The site on this peroxiredoxin poses a mixed chemical problem: much of it is loop, where prolines and other nonpolar groups lie among exposed backbone and scattered charges. A binder must cover the nonpolar surface while compensating the polar groups it strips of water. The starting design is a helical minibinder of 63 residues.

Target sequence: MSSELRDHQSNAVATRDEVIHLAGKELPDIAVPVTTAPEPRSLRDLARSTARLVVYAYPSIGAPDREPITSDWKSIPGAFGCTAESCGFRDLAATLGELGAGVCGLSTQSPDEQEEAAQRLALGFPLLSDRDHAITGELRLPVWSAGGPDGPGLLKRFTMVTDGTVIQHVFAPVPDPATHAADVVAWLRENPR

Starting binder: MSLYEFFKNMPLEEFEDLMKELDRIRKEIRRRYGEESELFLHFQNFYDFAQDILIWMEEAARR

The two are predicted to dock like this:
């Protein structure tokens, strides 16, 4: 498959090749705005408070009264589904907790956008705003640009699961955002600490 | 009328019924052609678009 058939690099679907390098890496100690506290927090800090941390990366949680970032959003594989994915993790957060896992979301959306989403969707877990791509750059996370090369850089959809502060497993692609949290629960049951 | 406006103006019960049919088709596409196929990837994103709108409408109806 040549580059002219490889159009997924211009969409929100993360491939395994784009995330395979993450397993074994330490979560960075880079503090960013977080919805659950007034002070910035790092992924490493969050991982220290739980046996395992589930970090789901997502492009952009939309809102009922806000237009998508681009007019062709519905034509870009993987661009939608952030609301359903977040609701899935919200609904299974207690189950994940019983399995020793905390949950957080990671995106390049602004802190204000994430606060609005967390309040509207009643998300009890933190959303981390990597607006400046500090975490993204450090871990070389997969990104795509909405609206062409000068558009905002957004994270592709994938999920990291840690053992302590070290990334143990990565889910990519995420083919069904709405049921993805259940897939993570199933994995944790099959892969206890 | 945009697809967004089309869905937002659909009666909620009708939208829920439509989503059941779209879910059935989505699962068949995934089974028949695989989750890496272009057909599935584009259909899944359309499905997620509609599902996010339905979630928003269901939240508004609870208020």
């Amino acid at each position: 498959m040549s580059s002219e058939l490889r159009d997924h690099q211009s969409n929100a679907v993360a491939t395994r090749d784009e995330v395979i390098h993450l397993a074994g890496k330490e979560l960075p100690d880079i503090a960013v705005p977080v919805t659950t506290a007034p002070e910035p927090r790092s992924l490493r800090d969050l991982a220290r408070s739980t046996a395992r941390l589930v970090v789901y990366a997502y492009p952009s949680i939309g809102a009922p009264d806000r237009e998508p970032i681009t007019s062709d959003w519905k034509s870009i594989p993987g661009a939608f589904g952030c609301t359903a994915e977040s609701c899935g993790f919200r609904d299974l957060a207690a189950t994940l907790g019983e399995l020793g896992a905390g949950v957080c979301g990671l995106s390049t959306q602004s802190p204000d956008e994430q606060e609005e989403a967390a309040q509207r969707l009643a998300l009890g877990f933190p959303l981390l705003s990597d607006r400046d791509h500090a975490i993204t750059g450090e871990l070389r996370l997969p990104v795509w640009s909405a609206g062409g090369p000068d558009g905002p850089g957004l994270l592709k959809r994938f999920t990291m699961v840690t053992d302590g502060t070290v990334i143990q497993h990565v889910f990519a692609p995420v083919p069904d955002p709405a049921t993805h949290a259940a897939d993570v629960v199933a994995w944790l049951r099959e892969n206890p600490r | 009328m945009s697809l967004y406006e089309f869905f937002k103006n659909m009666p909620l019960e009708e939208f829920e019924d439509l989503m059941k049919e779209l879910d059935r088709i989505r699962k068949e596409i995934r089974r028949r052609y695989g989750e890496e196929s272009e057909l599935f990837l584009h259909f899944q994103n359309f499905y997620d678009f509609a599902q996010d709108i339905l979630i928003w409408m269901e939240e508004a109806a609870r208020r």

All structures and effects are computed, and none is confirmed by experiment. Each variant changes the binder and is compared with the incumbent, the best design so far.

Leu41Glu + Gln51Glu + Ala60Lys is predicted to destabilize the complex greatly. In the binder's third helix, Leu41 rests against target Val13 and Pro77, while Gln51 only grazes the target and Ala60 has no stable contact. The variant cannot be placed reliably, but a carboxylate plausibly suits that nonpolar patch poorly.

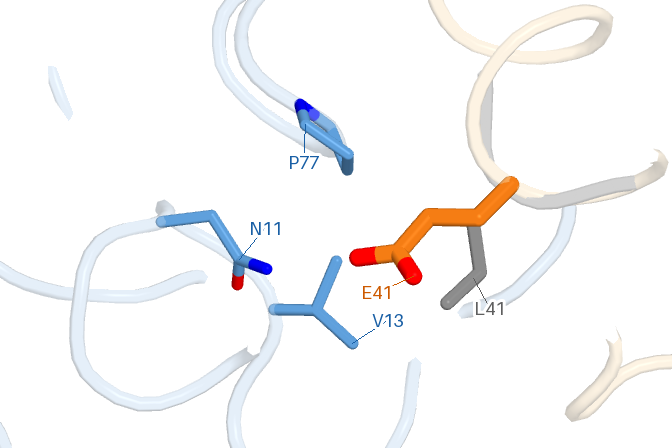
Leu41Glu laid onto the earlier pose near target Val13 and Pro77, with the old side chain gray, the new one orange and target residues blue. In every panel, a dashed line is a polar contact in that particular model; a bond that most other predictions lack is treated as absent in the text.

For Arg24Lys + Phe40Tyr + Asp52Glu, the predicted effect is positive, and the variant becomes the incumbent. Tyr40 keeps the packing against target Pro175 and adds a hydrogen bond to its backbone. The longer Glu52 trades backbone bonds to target Gly81 and Ala84 for a bond to Thr83 and contact with Phe80. Either change could explain the gain, whereas position 24 stays off the interface.

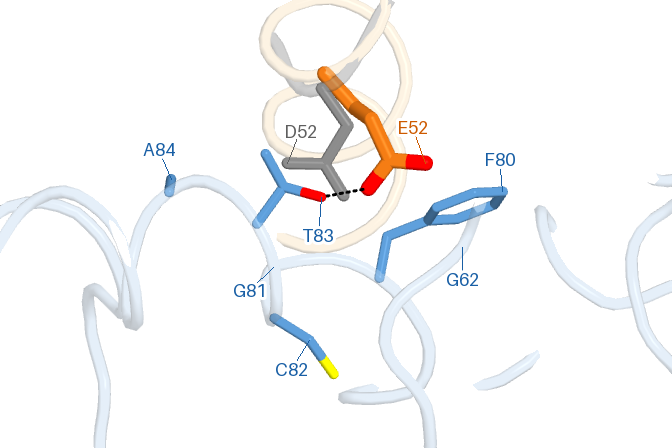
Asp52Glu beside target Phe80, Gly81, Thr83 and Ala84.

With Glu35Gln + Asp48Thr + Phe49Met, predicted affinity falls sharply. Positions 48 and 49 still meet target Phe80, but the former loses Gly81 and Pro177 and the latter Lys74. Binder Arg30 and Tyr40 also release target Pro175, which Gln35 merely brushes, suggesting that this whole edge loosens.

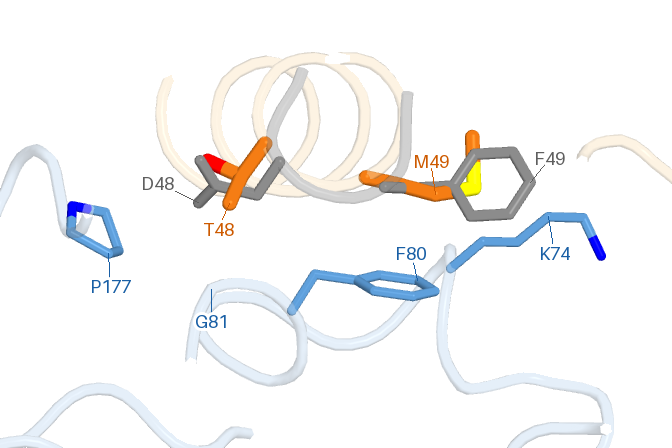
Asp48Thr + Phe49Met with target Lys74, Phe80, Gly81 and Pro177.

Asp48Ile + Glu52Gln is predicted to be very harmful. The original acids both touch target Phe80, and Glu52 bonds to target Thr83. No dependable arrangement emerges for the variant, so crowding by branched isoleucine and weaker hydrogen bonding by the neutral amide remain conjectures.

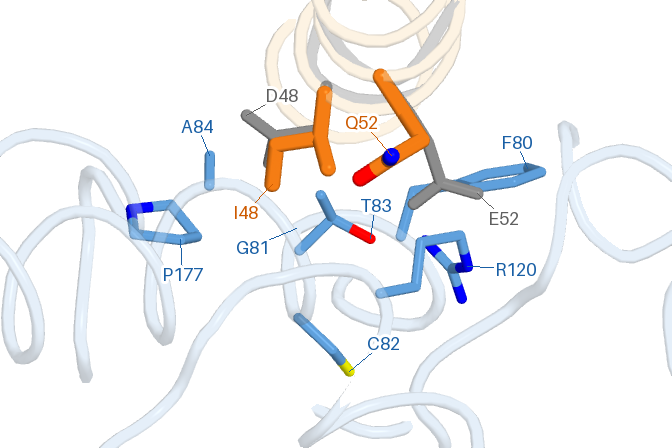
Asp48Ile + Glu52Gln laid onto the earlier pose near target Phe80, Thr83 and Pro177.

Leu3Asp + Glu38Asp is predicted to stabilize the complex, and both changes are carried forward. Leu3, in the first helix, has no steady partner, whereas Asp3 forms a salt bridge with target Lys74. This charge pair is the likelier cause, since position 38 makes no lasting contact in either form.

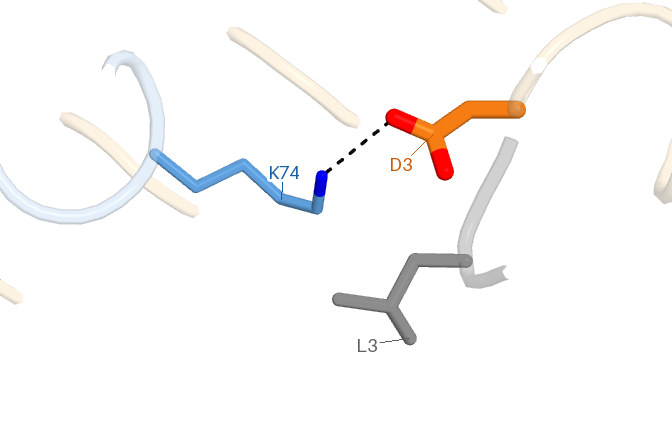
Leu3Asp beside target Lys74, with the old binder laid onto the new pose.

The predicted effect of His42Ile + Phe49Gln is strongly negative. Ile42 gives up the histidine's bond to the backbone of target Ser75 and its contact with Pro77. Gln49 still touches target Lys74 and Phe80 and adds a backbone bond to Lys74, but binder Asn45 loses its links to target Trp73 and Ile76. The new bond apparently cannot offset a looser hold on this stretch.

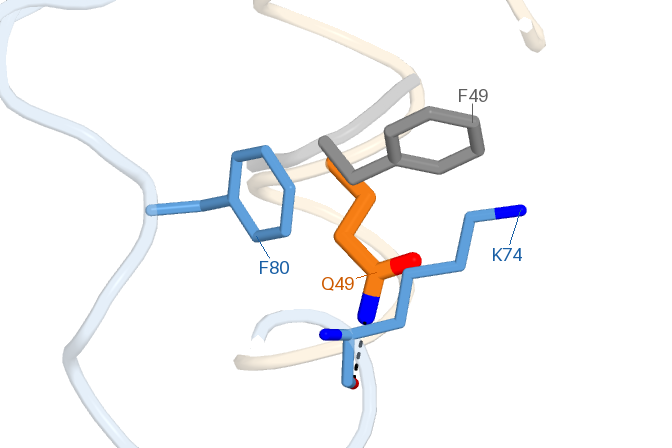
Phe49Gln with target Lys74 and Phe80.

Glu35Met + Glu52Asp + Met57Lys is predicted to be harmful. Met35, in a binder loop, extends its contact from target Pro175 to Pro173, and position 57 remains off the interface. The shorter Asp52 still touches target Thr83 but loses the hydrogen bond to it and the contact with Phe80, which suggests that reach matters here.

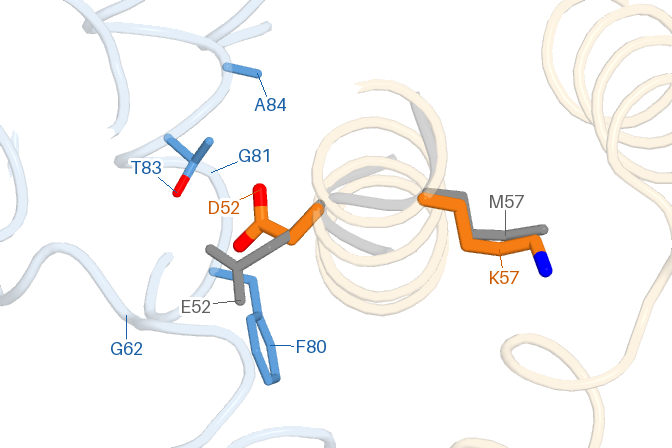
Glu52Asp + Met57Lys, shown with target Phe80, Gly81 and Thr83.

With Met19Leu + Asp48Ser + Glu59Ile, predicted affinity rises, giving a new incumbent. Ser48 retains target Phe80 and, although it loses Gly81 and Pro177, removes a negative charge near Asp176. Relief of that repulsion is a reasonable explanation, though the change is not tested alone. Ile59 forfeits a salt bridge with target Arg120, and position 19 has no stable target contact.

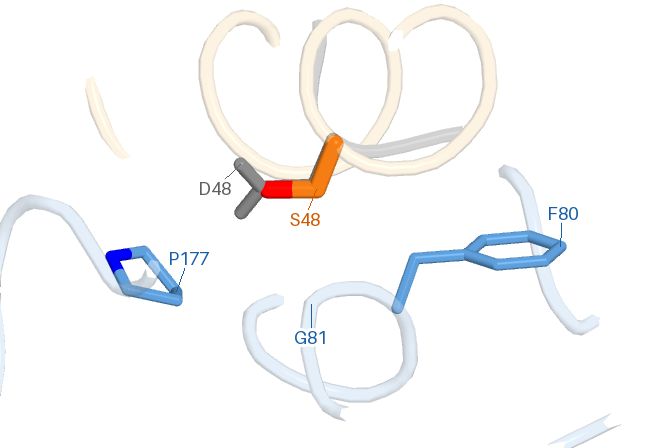
Asp48Ser near target Phe80, Gly81 and Pro177.

Arg26Met + Asn45Phe + Glu52Asp is predicted to destabilize the complex severely, leaving no trustworthy pose. In the incumbent, Arg26 of the second helix pairs with target Asp176, and Asn45 bonds to the backbone of target Trp73, Lys74, Ile76, Ala79 and Phe80. Methionine and phenylalanine side chains cannot reproduce these interactions, and shortening Glu52 may add to the cost.

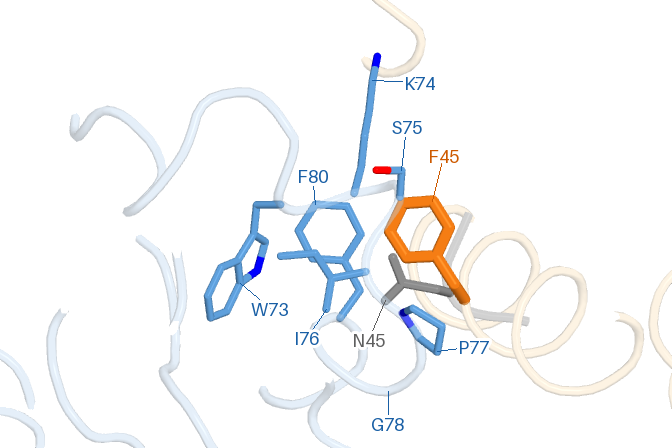
Asn45Phe among target Trp73, Lys74, Ile76, Pro77 and Phe80.

Arg26His + Ser48Leu + Glu52Asn has a large negative predicted effect, and its placement is uncertain. Histidine, shorter and mostly neutral, is probably a poor partner for target Asp176. Leucine may crowd the space beside target Phe80, and asparagine may fall short of bonding to Thr83.

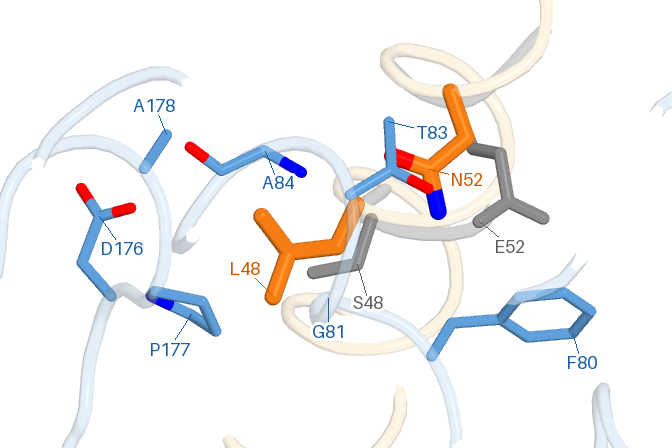
Ser48Leu + Glu52Asn laid onto the earlier pose near target Phe80, Thr83 and Asp176.

Glu35Tyr + Leu39Ala is predicted to be harmless but offers no advantage, so the incumbent stays. Tyr35 adds target Pro173 to the existing Pro175 contact, while position 39 has no steady partner. Elsewhere, binder Ser2 gains a backbone bond to target Pro64 and binder His42 loses its bond to target Ser75, so gains and losses may cancel.

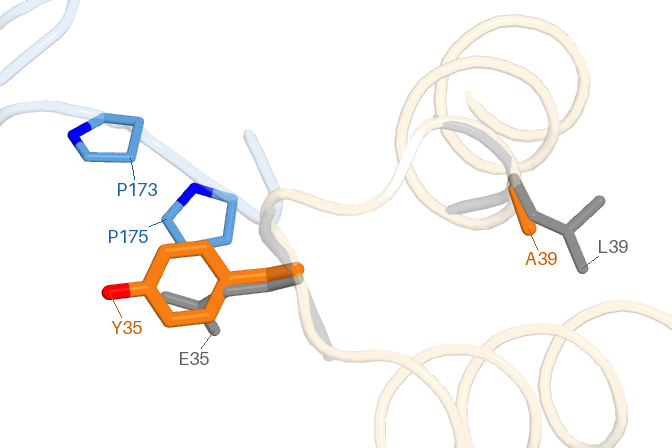
Glu35Tyr + Leu39Ala, shown with target Pro173 and Pro175.

For Tyr4Trp + Phe49Leu, predicted affinity falls steeply. Trp4 keeps target Pro64 and also reaches Arg120. Leu49 keeps target Phe80 but loses Lys74, whose salt bridge to binder Asp3 disappears too. The phenyl ring may help hold the lysine in place, although the bulkier Trp4 could also displace its neighbor.

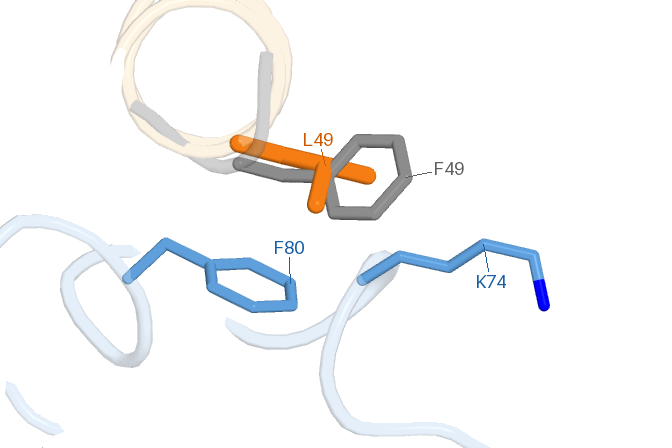
Phe49Leu with target Lys74 and Phe80.

Arg26Lys + Leu39Ala + Arg63Gln leaves predicted affinity about level and is not adopted. Lys26 preserves the salt bridge with target Asp176, suggesting that either cation serves. Positions 39 and 63 have no persistent target contact before or after.

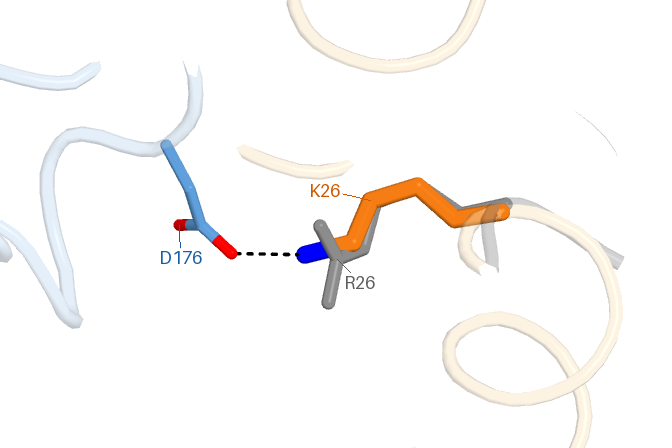
Arg26Lys beside target Asp176.

Tyr4Gln + Gln44Met + Asn45His is predicted to be highly harmful, and the binder sits differently. Position 4 leaves target Pro64, and position 44 moves from target Pro177 to Ala84 and Cys87. His45 bonds to target Arg90 and Asp91 in place of the asparagine's backbone network, which a larger ring may be unable to fit.

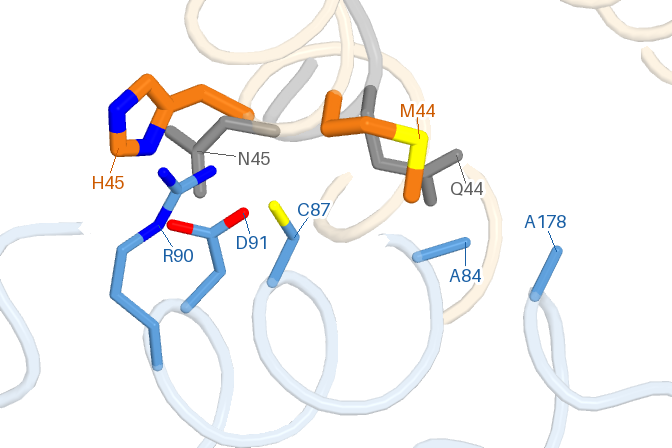
Gln44Met + Asn45His near target Ala84, Cys87, Arg90 and Asp91, with the old binder laid onto the new pose.

The predicted effect of Tyr4Ser + Gln44Asn + Phe49Tyr is strongly negative. Ser4 loses target Pro64, and binder Trp56 loses target Gly62. Asn44 exchanges contact with target Pro177 for a backbone bond to Pro175, while Tyr49 retains target Lys74 and Phe80. Reduced proline packing may contribute, but the contacts do not fully explain so large a drop.

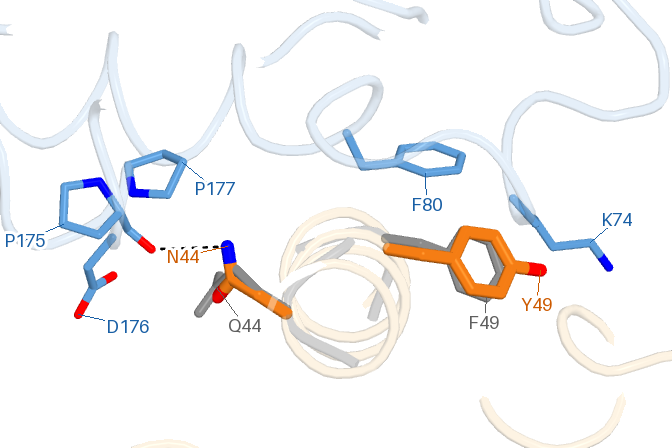
Gln44Asn + Phe49Tyr with target Lys74, Phe80, Pro175 and Pro177.

The best design overall carries Leu3Asp + Met19Leu + Arg24Lys + Glu38Asp + Phe40Tyr + Asp48Ser + Asp52Glu + Glu59Ile. Its interface is modelled with confidence, and its predicted improvement over the start is large.

Final binder: MSDYEFFKNMPLEEFEDLLKELDKIRKEIRRRYGEESDLYLHFQNFYSFAQEILIWMEIAARR

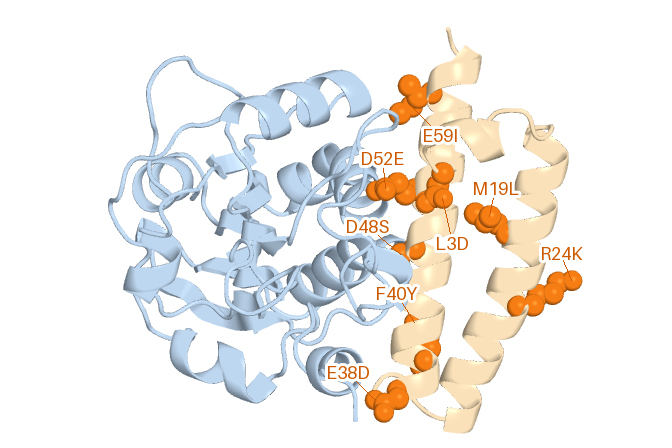
The final complex, with the target pale blue, the binder pale orange and side chains that differ from the start as orange spheres.

Because changes always come in groups, preferences at single positions are inferences. The predictions favor an interface carried by the binder's third helix: a compact amide, Asn45, to bond with the target backbone, Phe49 against target Lys74 and Phe80, and a long acid, Glu52, reaching target Thr83. They favor covering the target's prolines, with binder Tyr4 on Pro64, Leu41 and His42 on Pro77, and the hydrogen-bonding Tyr40 on Pro175. Charge is best matched by an acid at binder position 3 for target Lys74, and by arginine or lysine at 26 and a small neutral serine at 48 near target Asp176. The predictions argue against an acid at binder position 41, rings at 45, branched side chains at 48, replacement of Phe49, and a shorter or uncharged side chain at 52.